# Shaping a nanobody against a MarR family regulator

The starting design is a 124-residue nanobody (VHH) modelled against a mostly helical surface of its target, a DNA-binding MarR family transcriptional regulator from Saccharopolyspora. Nothing here was made or measured; structures and outcomes alike are computed.

Target sequence: MTGAAAEKRRAPDSSAETTPSPTDLLAQLTQVSRQADRHLESVLAEFGLHTWEYDVLAALRHDGEPYEMCPGTIGGRLGVSNSAMTNRITRLEKSGLVGRHLSPTNRRIVIIRLTDTGLDLVDRALSAHHEAARHVLDRIPAEDAASLGHLLGELGTALDAS

Starting nanobody: QVQLVESGGGLVQAGDSLRVSCAGSGFNFSINTMGWFRQAPGKEREFVASIRSGGNADYADSVRGRFTISRDNAESMMYLQMNSLKPEDTAVYYCAALKWMFLDLTGPYYYNYWGQGTQVTVSS

Co-folded model of the target and the binder:
């Protein structure tokens, strides 16, 4: 990831009409991201899940056994304010998908953990999301998908630096 | 400024142990998945180990059972304890931090921040 300096020495014979303008390229990225979001929403609808529910459950699942995190960590990972995260956790708890616990080592720390129901649901949704994503990306050569992943990483780093 | 600084590399004999460390600054260390990668001369950078914010770890098959990754979120430190070192473990070891949530933690292009690396050399 280091050394992401812009390449200033493109070959002079490169066609300029094949390079999108910076504003068009970022607009294109935004539109494709919205398409990907809607695609995920349609997949999650099969499980009765909104994307925000899935995001919280998936974060807990990906952290590994015992599938728990402090709300601040979840919020930081998802880019969600503390007040929005508190509300989301309360709604997920009412749905039986997560539970609240006090840390045994520090009673001021609340821990959020997947219930067995939440774990089963998110595992099925993750599997469906993976298969749906594979289906879309099967239309793209594996080498190009890898290049896209790299370029998205570079762009994310550049945006963080701005 | 995000910085990852590795330390603890050196020259050791086959069968020895060595501990390398990574200090993170300029970002919220405690919420990031952290990883170790290595690059031997003439080879591509390869995954060694990763550790999630809650402490769960994954290892490459070539190091499983010999290496242990750990983290101290309060001190913003990550460690790699390397036991039973072999000549094929010789490489520059890189600390890396993942900002984004991804399922596959073994790919280097998912990691947003990298250290400069520390050399580990294992002689026969």
């Amino acid at each position: 990831m280091t050394g992401a300096a812009a390449e200033k020495r493109r070959a002079p014979d490169s066609s300029a009409e094949t390079t999108p303008s910076p504003t068009d390229l970022l607009a294109q990225l935004t539109q494709v991201s919205r398409q990907a979001d809607r695609h995920l929403e349609s997949v999650l609808a099969e499980f009765g899940l909104h994307t925000w529910e899935y995001d919280v459950l998936a974060a807990l699942r990906h952290d590994g056994e015992p599938y728990e995190m402090c709300p601040g960590t979840i919020g930081g990972r998802l880019g969600v304010s503390n007040s929005a995260m508190t509300n989301r956790i309360t709604r997920l708890e009412k749905s039986g998908l997560v539970g609240r616990h006090l840390s045994p080592t520090n009673r001021r720390i609340v821990i959020i953990r997947l219930t067995d129901t939440g774990l089963d649901l998110v595992d099925r949704a993750l599997s469906a999301h993976h298969e749906a994503a594979r289906h879309v990306l099967d239309r793209i050569p594996a080498e190009d998908a890898a290049s896209l992943g790299h370029l998205l990483g570079e762009l994310g780093t550049a945006l963080d630096a701005s | 400024q995000v910085q990852l600084v590795e330390s603890g590399g050196g020259l050791v004999q086959a069968g020895d142990s060595l501990r390398v460390s990574c200090a993170g600054s300029g970002f919220n260390f405690s919420i990031n998945t952290m990883g170790w990668f290595r690059q031997a001369p003439g080879k591509e950078r390869e995954f060694v180990a990763s550790i999630r914010s809650g402490g769960n770890a994954d290892y490459a098959d070539s190091v499983r059972g010999r290496f242990t990754i750990s983290r101290d979120n309060a001190e913003s430190m990550m460690y790699l304890q390397m036991n039973s070192l072999k000549p094929e473990d010789t490489a520059v070891y890189y600390c890396a931090a993942l900002k984004w949530m991804f399922l596959d933690l073994t790919g280097p292009y998912y990691y947003n921040y990298w250290g400069q690396g520390t050399q580990v050399t294992v002689s026969s």

Numbering is sequential along each chain, with no antibody scheme applied. All three binding loops reach the target. In CDR1, Ile31 rests against target Thr73, Gly76 and Arg77. In CDR2, Arg52, Ser53 and Asn56 form hydrogen bonds across target His62, Asp63 and Glu65. In CDR3, Met101 and Leu103 meet target His62, Tyr109 lies over target Gly149 and His150, and Tyr113 hydrogen-bonds to target Asp160.

## Variant 1

How would you describe the impact of S53G/N56S/Y109K on binding?

Negative, the prediction says, so the starting design stays. The replaced residues supplied hydrogen bonds to target Asp63 and Glu65 and an aromatic cover for target Gly149 and His150. The variant cannot be placed reliably on the target, and no single mutation can be blamed.

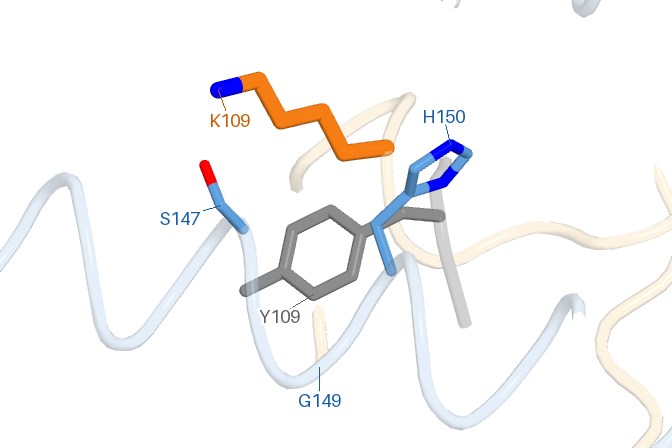
Y109K near target Ser147, Gly149 and His150, with the old side chain gray, the new one orange and target residues blue. Here and below, any dashes link polar atoms that lie close in one sampled model; some don't hold up in repeat predictions, and the text doesn't count them.

## Variant 2

Does S53P/G54S/L103Q bring about stronger binding than the starting design has?

Yes, stronger binding is predicted, making this the best design so far. Binder Ser53 hydrogen-bonded to target Asp63; now Ser54 does so, while Pro53 nestles against target Thr73 and Arg77. Binder Gln103 meets target His62 as leucine did, though binder Met101 loses that contact. Adding packing while keeping a bond to Asp63 may help, but the mutations' effects cannot be separated.

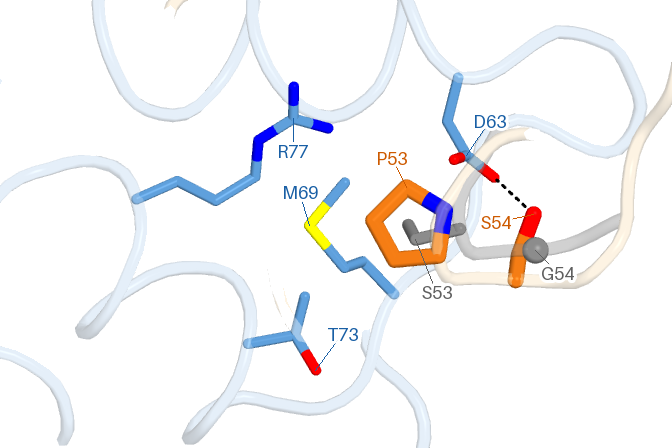
S53P and G54S beside target Asp63, Thr73 and Arg77.

## Variant 3

Does N32K improve binding to the target?

No, it makes predicted binding worse and is dropped. Neither asparagine nor lysine keeps a steady hold on the target here. Elsewhere, binder Lys99 gains bonds to target Gly156 and Asp160, and binder Met101 returns to target His62, so the contacts do not explain the decline.

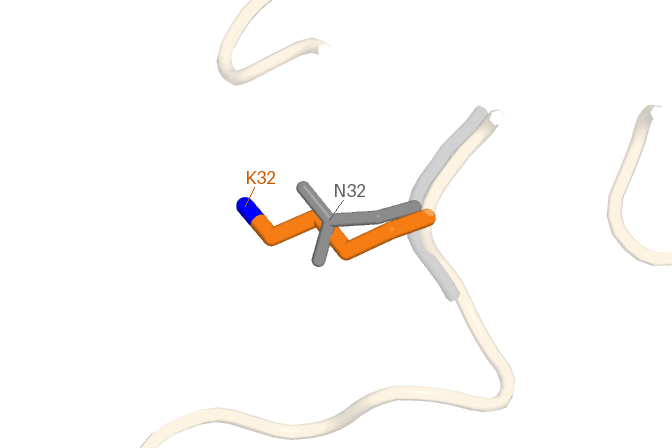
N32K, with no target residue close enough to be drawn.

## Variant 4

How does T33D change binding?

It boosts predicted binding and is carried forward. Binder Thr33 hydrogen-bonded to target Arg77. Aspartate forms a salt bridge there and also touches and hydrogen-bonds to target His62. A negative charge facing the positive arginine is the likely benefit. Meanwhile, binder Lys99 pairs with target Asp160, and binder Met101 replaces Gln103 against target His62.

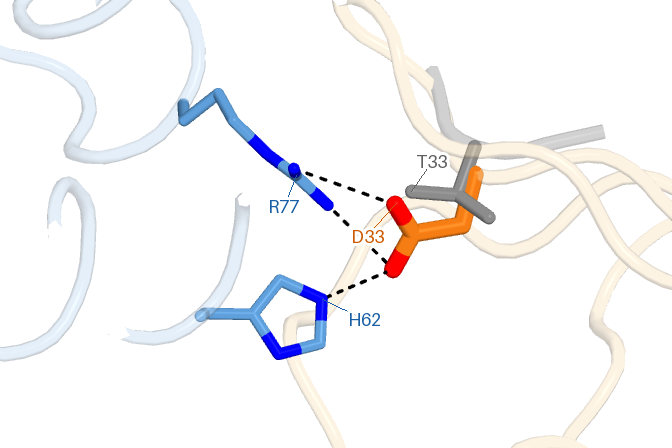
T33D with target His62 and Arg77.

## Variant 5

With N56K, does the binder become less sticky toward the target?

Yes, it is expected to be less sticky, so binder Asn56 stays. The asparagine hydrogen-bonded to the backbone of target Asp63 and Glu65, whereas lysine only grazes that loop. A short amide probably fits the backbone better than a long, flexible chain. The salt bridge from binder Lys99 to target Asp160 also disappears.

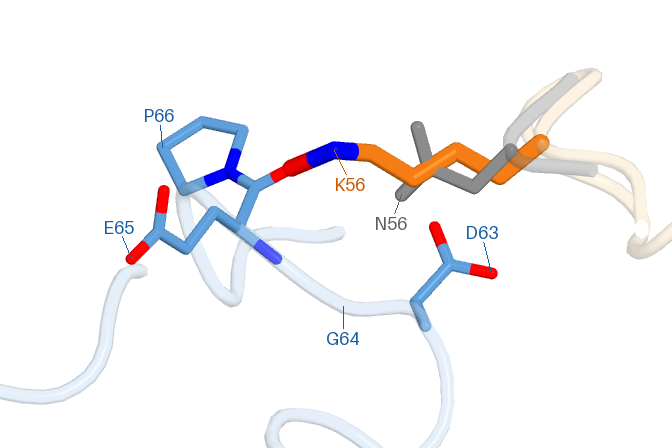
N56K beside target Asp63, Gly64, Glu65 and Pro66.

## Variant 6

What impact does S54D have on binding?

A strongly negative one, by prediction, and the mutation is discarded. Binder Ser54 hydrogen-bonded to target Asp63, but with aspartate no dependable binding arrangement emerges. Repulsion between neighbouring negative charges is a plausible cause.

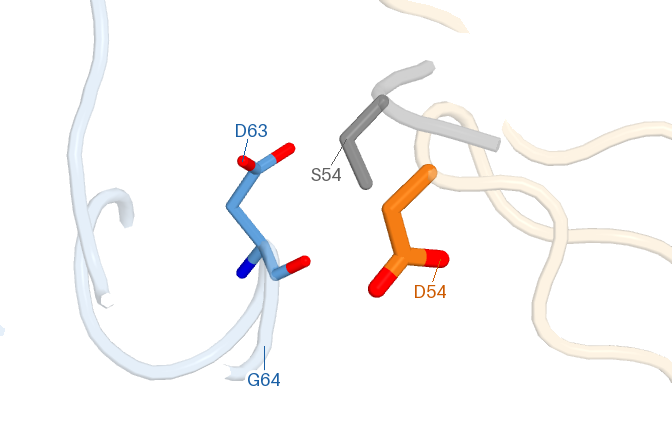
S54D next to target Asp63 and Gly64.

## Variant 7

Does I31Q/R52N/F102T bind more strongly than the best design so far?

No, computed binding weakens sharply, and none of the mutations is kept. Binder Ile31 lay against target Thr73 and Gly76, binder Arg52 held the backbone of target His62 and leaned on Asp63, and binder Phe102 only brushed His62. Disturbing two loops' footholds may be too costly, but the variant's placement is too uncertain to show new contacts.

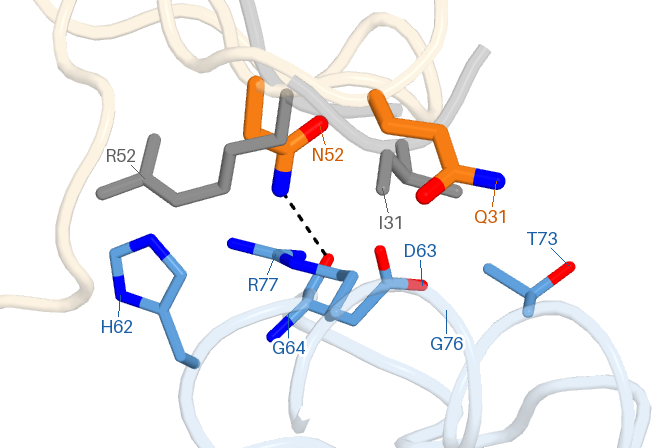
I31Q and R52N among target His62, Asp63, Thr73, Gly76 and Arg77.

## Variant 8

Does I31P/N56S/F102V improve binding?

No, modelled binding gets worse, and the variant is set aside. Binder Pro31 touches target Gly76 and Arg77 but lacks isoleucine's contact with Thr73 and its backbone hydrogen bond to Arg77. Binder Ser56 loses asparagine's bonds to the target backbone, while Val102 remains as marginal as phenylalanine. The lost bonds may outweigh new contacts made by binder Ser54, Trp100 and Met101.

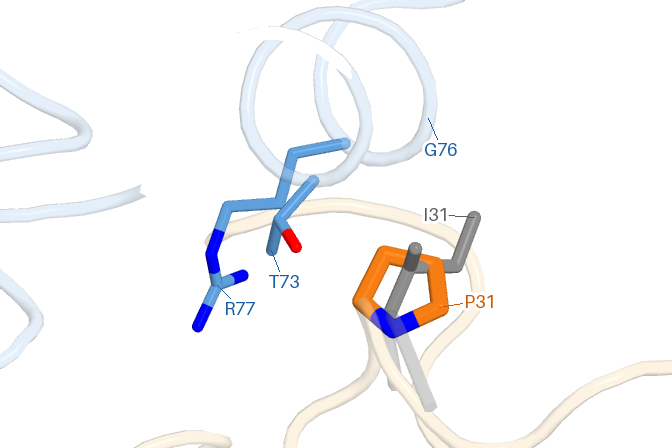
I31P with target Thr73, Gly76 and Arg77.

## Variant 9

Briefly, what does N56H/W100N/M101H do to binding?

It severely erodes predicted binding and is not retained. Binder His56 cannot reproduce asparagine's bonds to target Asp63 and Glu65 in the model. Binder Trp100 rested on target Gly156, and Met101 on target Ala59, His62 and Arg77; their more polar replacements merely skim Arg77. Losing hydrogen bonds and nonpolar packing together probably accounts for the drop.

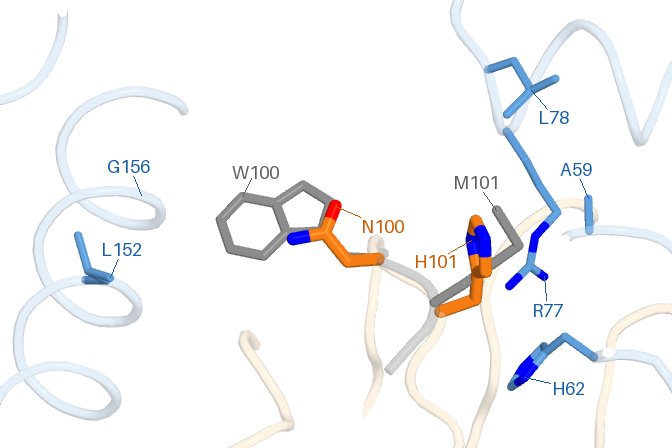
M101H and W100N amid target Ala59, His62, Arg77 and Gly156.

## Variant 10

Does S54G/W100Y/M101F leave the binder less sticky?

No, it is predicted to be about equally sticky, and the best design so far stands. Binder Gly54 bonds to target Asp63 through its backbone, standing in for serine. Binder Phe101 keeps methionine's contacts with target Ala59, His62 and Arg77, while Tyr100 gives up tryptophan's packing against target Gly156. Largely preserved contacts may explain the even result.

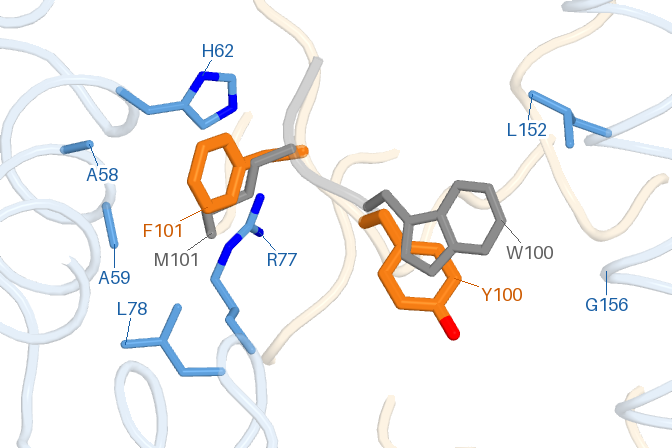
M101F and W100Y near target Ala59, His62, Arg77 and Gly156.

## Variant 11

How would you describe the effect of L98K/M101L/L105Y on binding?

Positive, by prediction, and all three mutations are carried forward. Binder Lys98 just reaches target His62, Leu101 keeps only target Arg77 of methionine's partners, and Tyr105 loses leucine's contact with target His62. Elsewhere, binder Pro53 gains packing against target Thr73, binder Asn56 gains a hydrogen bond to target Asp63, and binder Arg52 shifts its bond from the backbone of target His62 to that of Asp63. The mutated positions touch less overall, so the benefit may be indirect.

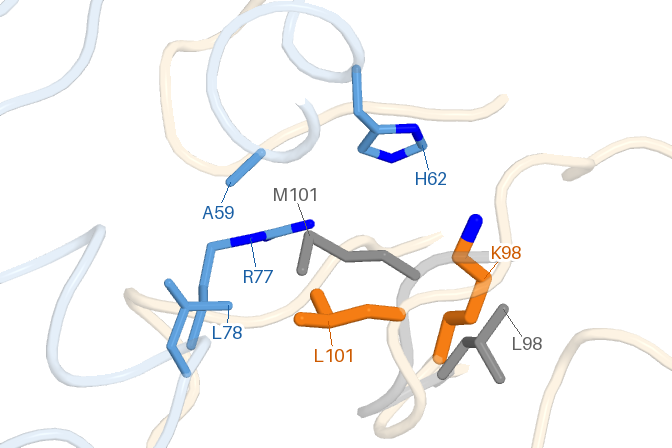
M101L and L98K with target Ala59, His62, Arg77 and Leu78.

## Variant 12

Does D33T give stronger binding than the best design so far?

No, predicted binding weakens greatly, so binder Asp33 stays. Threonine scarcely reaches target Arg77, giving up the salt bridge and the hydrogen bond to target His62. Together with variant 4, this reversal suggests that the carboxylate is an important anchor.

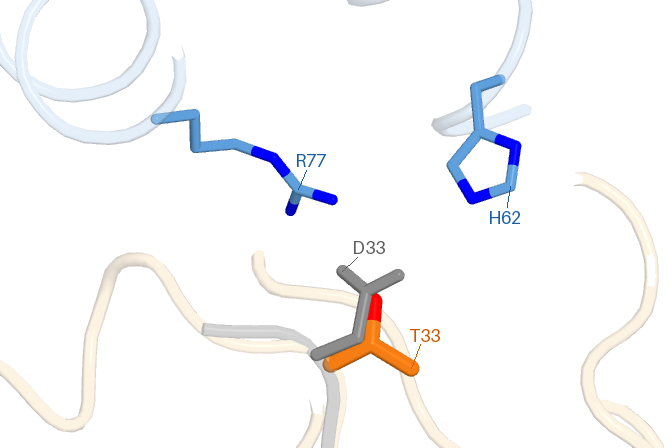
D33T beside target His62 and Arg77.

## Variant 13

Is binding improved by K99I?

No, it is computed to be worse, and binder Lys99 is retained. Lysine lay against target Asp160 and formed a salt bridge with it; the shorter, uncharged isoleucine makes no lasting contact. Losing that charge pair is the likely cost, although binder Pro53 also slips off target Arg77.

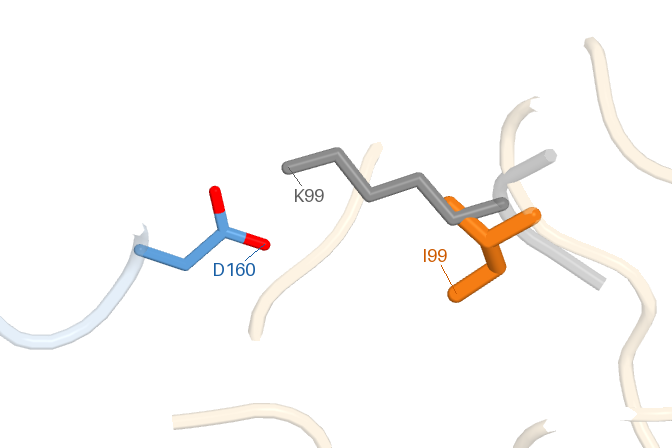
K99I near target Asp160.

## Variant 14

In short, how does W100Y change binding?

It raises predicted binding and joins the best design so far. By this stage, binder Trp100 only grazes target Gly156, and tyrosine lightly brushes target Leu152 and Gly156. The smaller ring may be easier to accommodate, but such faint contacts do not explain the gain. The same mutation was part of a neutral combination in variant 10, so context may matter.

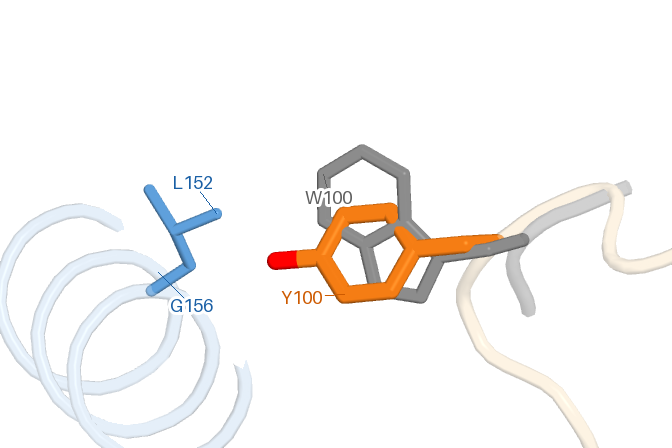
W100Y with target Leu152 and Gly156.

## Variant 15

With Y100D/L101M/Y109A, does the binder lose stickiness?

Yes, it is predicted to be less sticky, and the variant is dropped. Binder Asp100 leaves target Leu152 and Gly156 and hardly reaches Arg77. Binder Ala109 loses tyrosine's contact with target Gly149, and binder Lys99 loses a hydrogen bond to the backbone of target Gly156. Binder Met101 regains target Ala59 and His62, which perhaps cannot offset removing two aromatic rings.

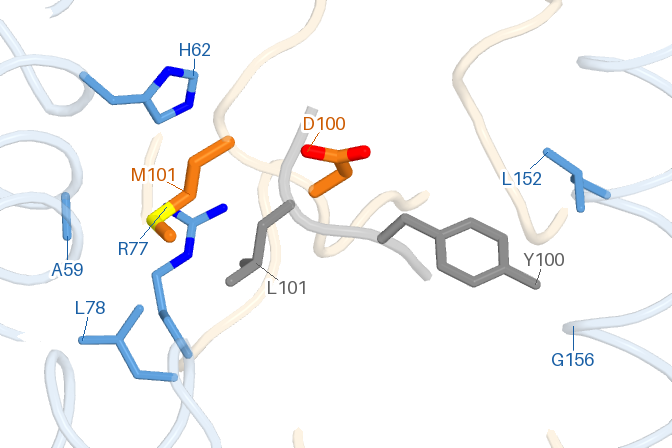
L101M and Y100D among target Ala59, His62, Arg77, Leu152 and Gly156.

## Variant 16

What is the impact of Q103Y on binding?

Positive, according to the prediction, and the mutation is kept. Binder Gln103 only skimmed target His62 and Leu126, whereas tyrosine settles against target Ala58, Ala59 and His62. Its broad ring probably suits this helical patch of small methyl groups and a histidine ring. Binder Tyr105 now touches target His62 and bonds to its backbone, while binder Asp33 gives up its bond to that histidine.

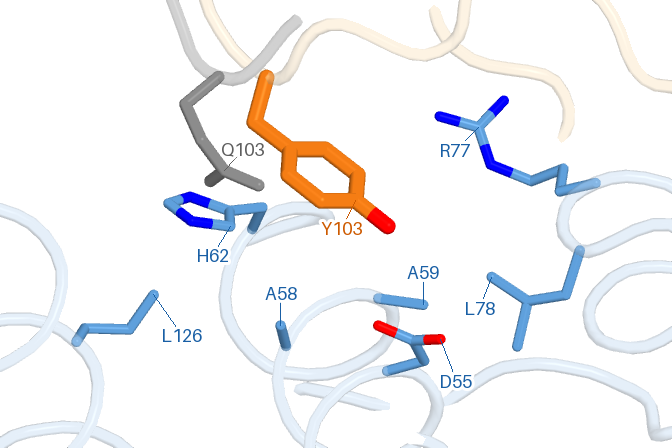
Q103Y beside target Ala58, Ala59, His62 and Leu126.

## The resulting design

Variant 16 is the best overall and is predicted to bind far better than the start. It carries T33D/S53P/G54S/L98K/W100Y/M101L/L103Y/L105Y.

Final nanobody: QVQLVESGGGLVQAGDSLRVSCAGSGFNFSINDMGWFRQAPGKEREFVASIRPSGNADYADSVRGRFTISRDNAESMMYLQMNSLKPEDTAVYYCAAKKYLFYDYTGPYYYNYWGQGTQVTVSS

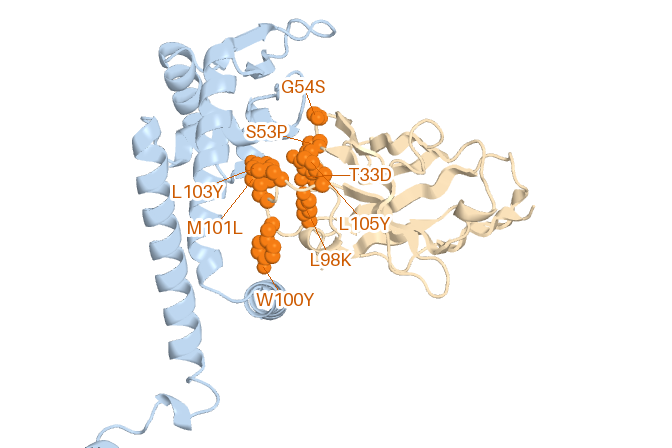
The whole final complex, with the target pale blue, the binder pale orange and side chains that differ from the start as orange spheres.

## What does this target want from a binder?

The predictions favor two charge pairs, each supported by single mutations: binder Asp33 with target Arg77, and binder Lys99 with target Asp160. Around target Asp63, they favor compact, neutral hydrogen-bonding residues, namely binder Ser54 and Asn56. They also prefer tyrosine at binder position 103, covering target Ala58, Ala59 and His62, and at the lightly engaged position 100.

Binder Ile31, Pro53 and Leu101 supply nonpolar packing around target Arg77. Binder Arg52 and Tyr105 hold the backbone of target His62, while binder Tyr109 and Tyr113 hydrogen-bond to target Gly149 and Asp160, respectively. These contacts belong to a confidently modelled interface, but no variant isolates their individual worth.

In the binder, the predictions argue against an acid at 54, lysine at 32 or 56, and removing the charge at 33 or 99. Combinations that put polar, nonaromatic side chains at 100 or replace Ile31 also fare poorly, though the blame there cannot be assigned to one position.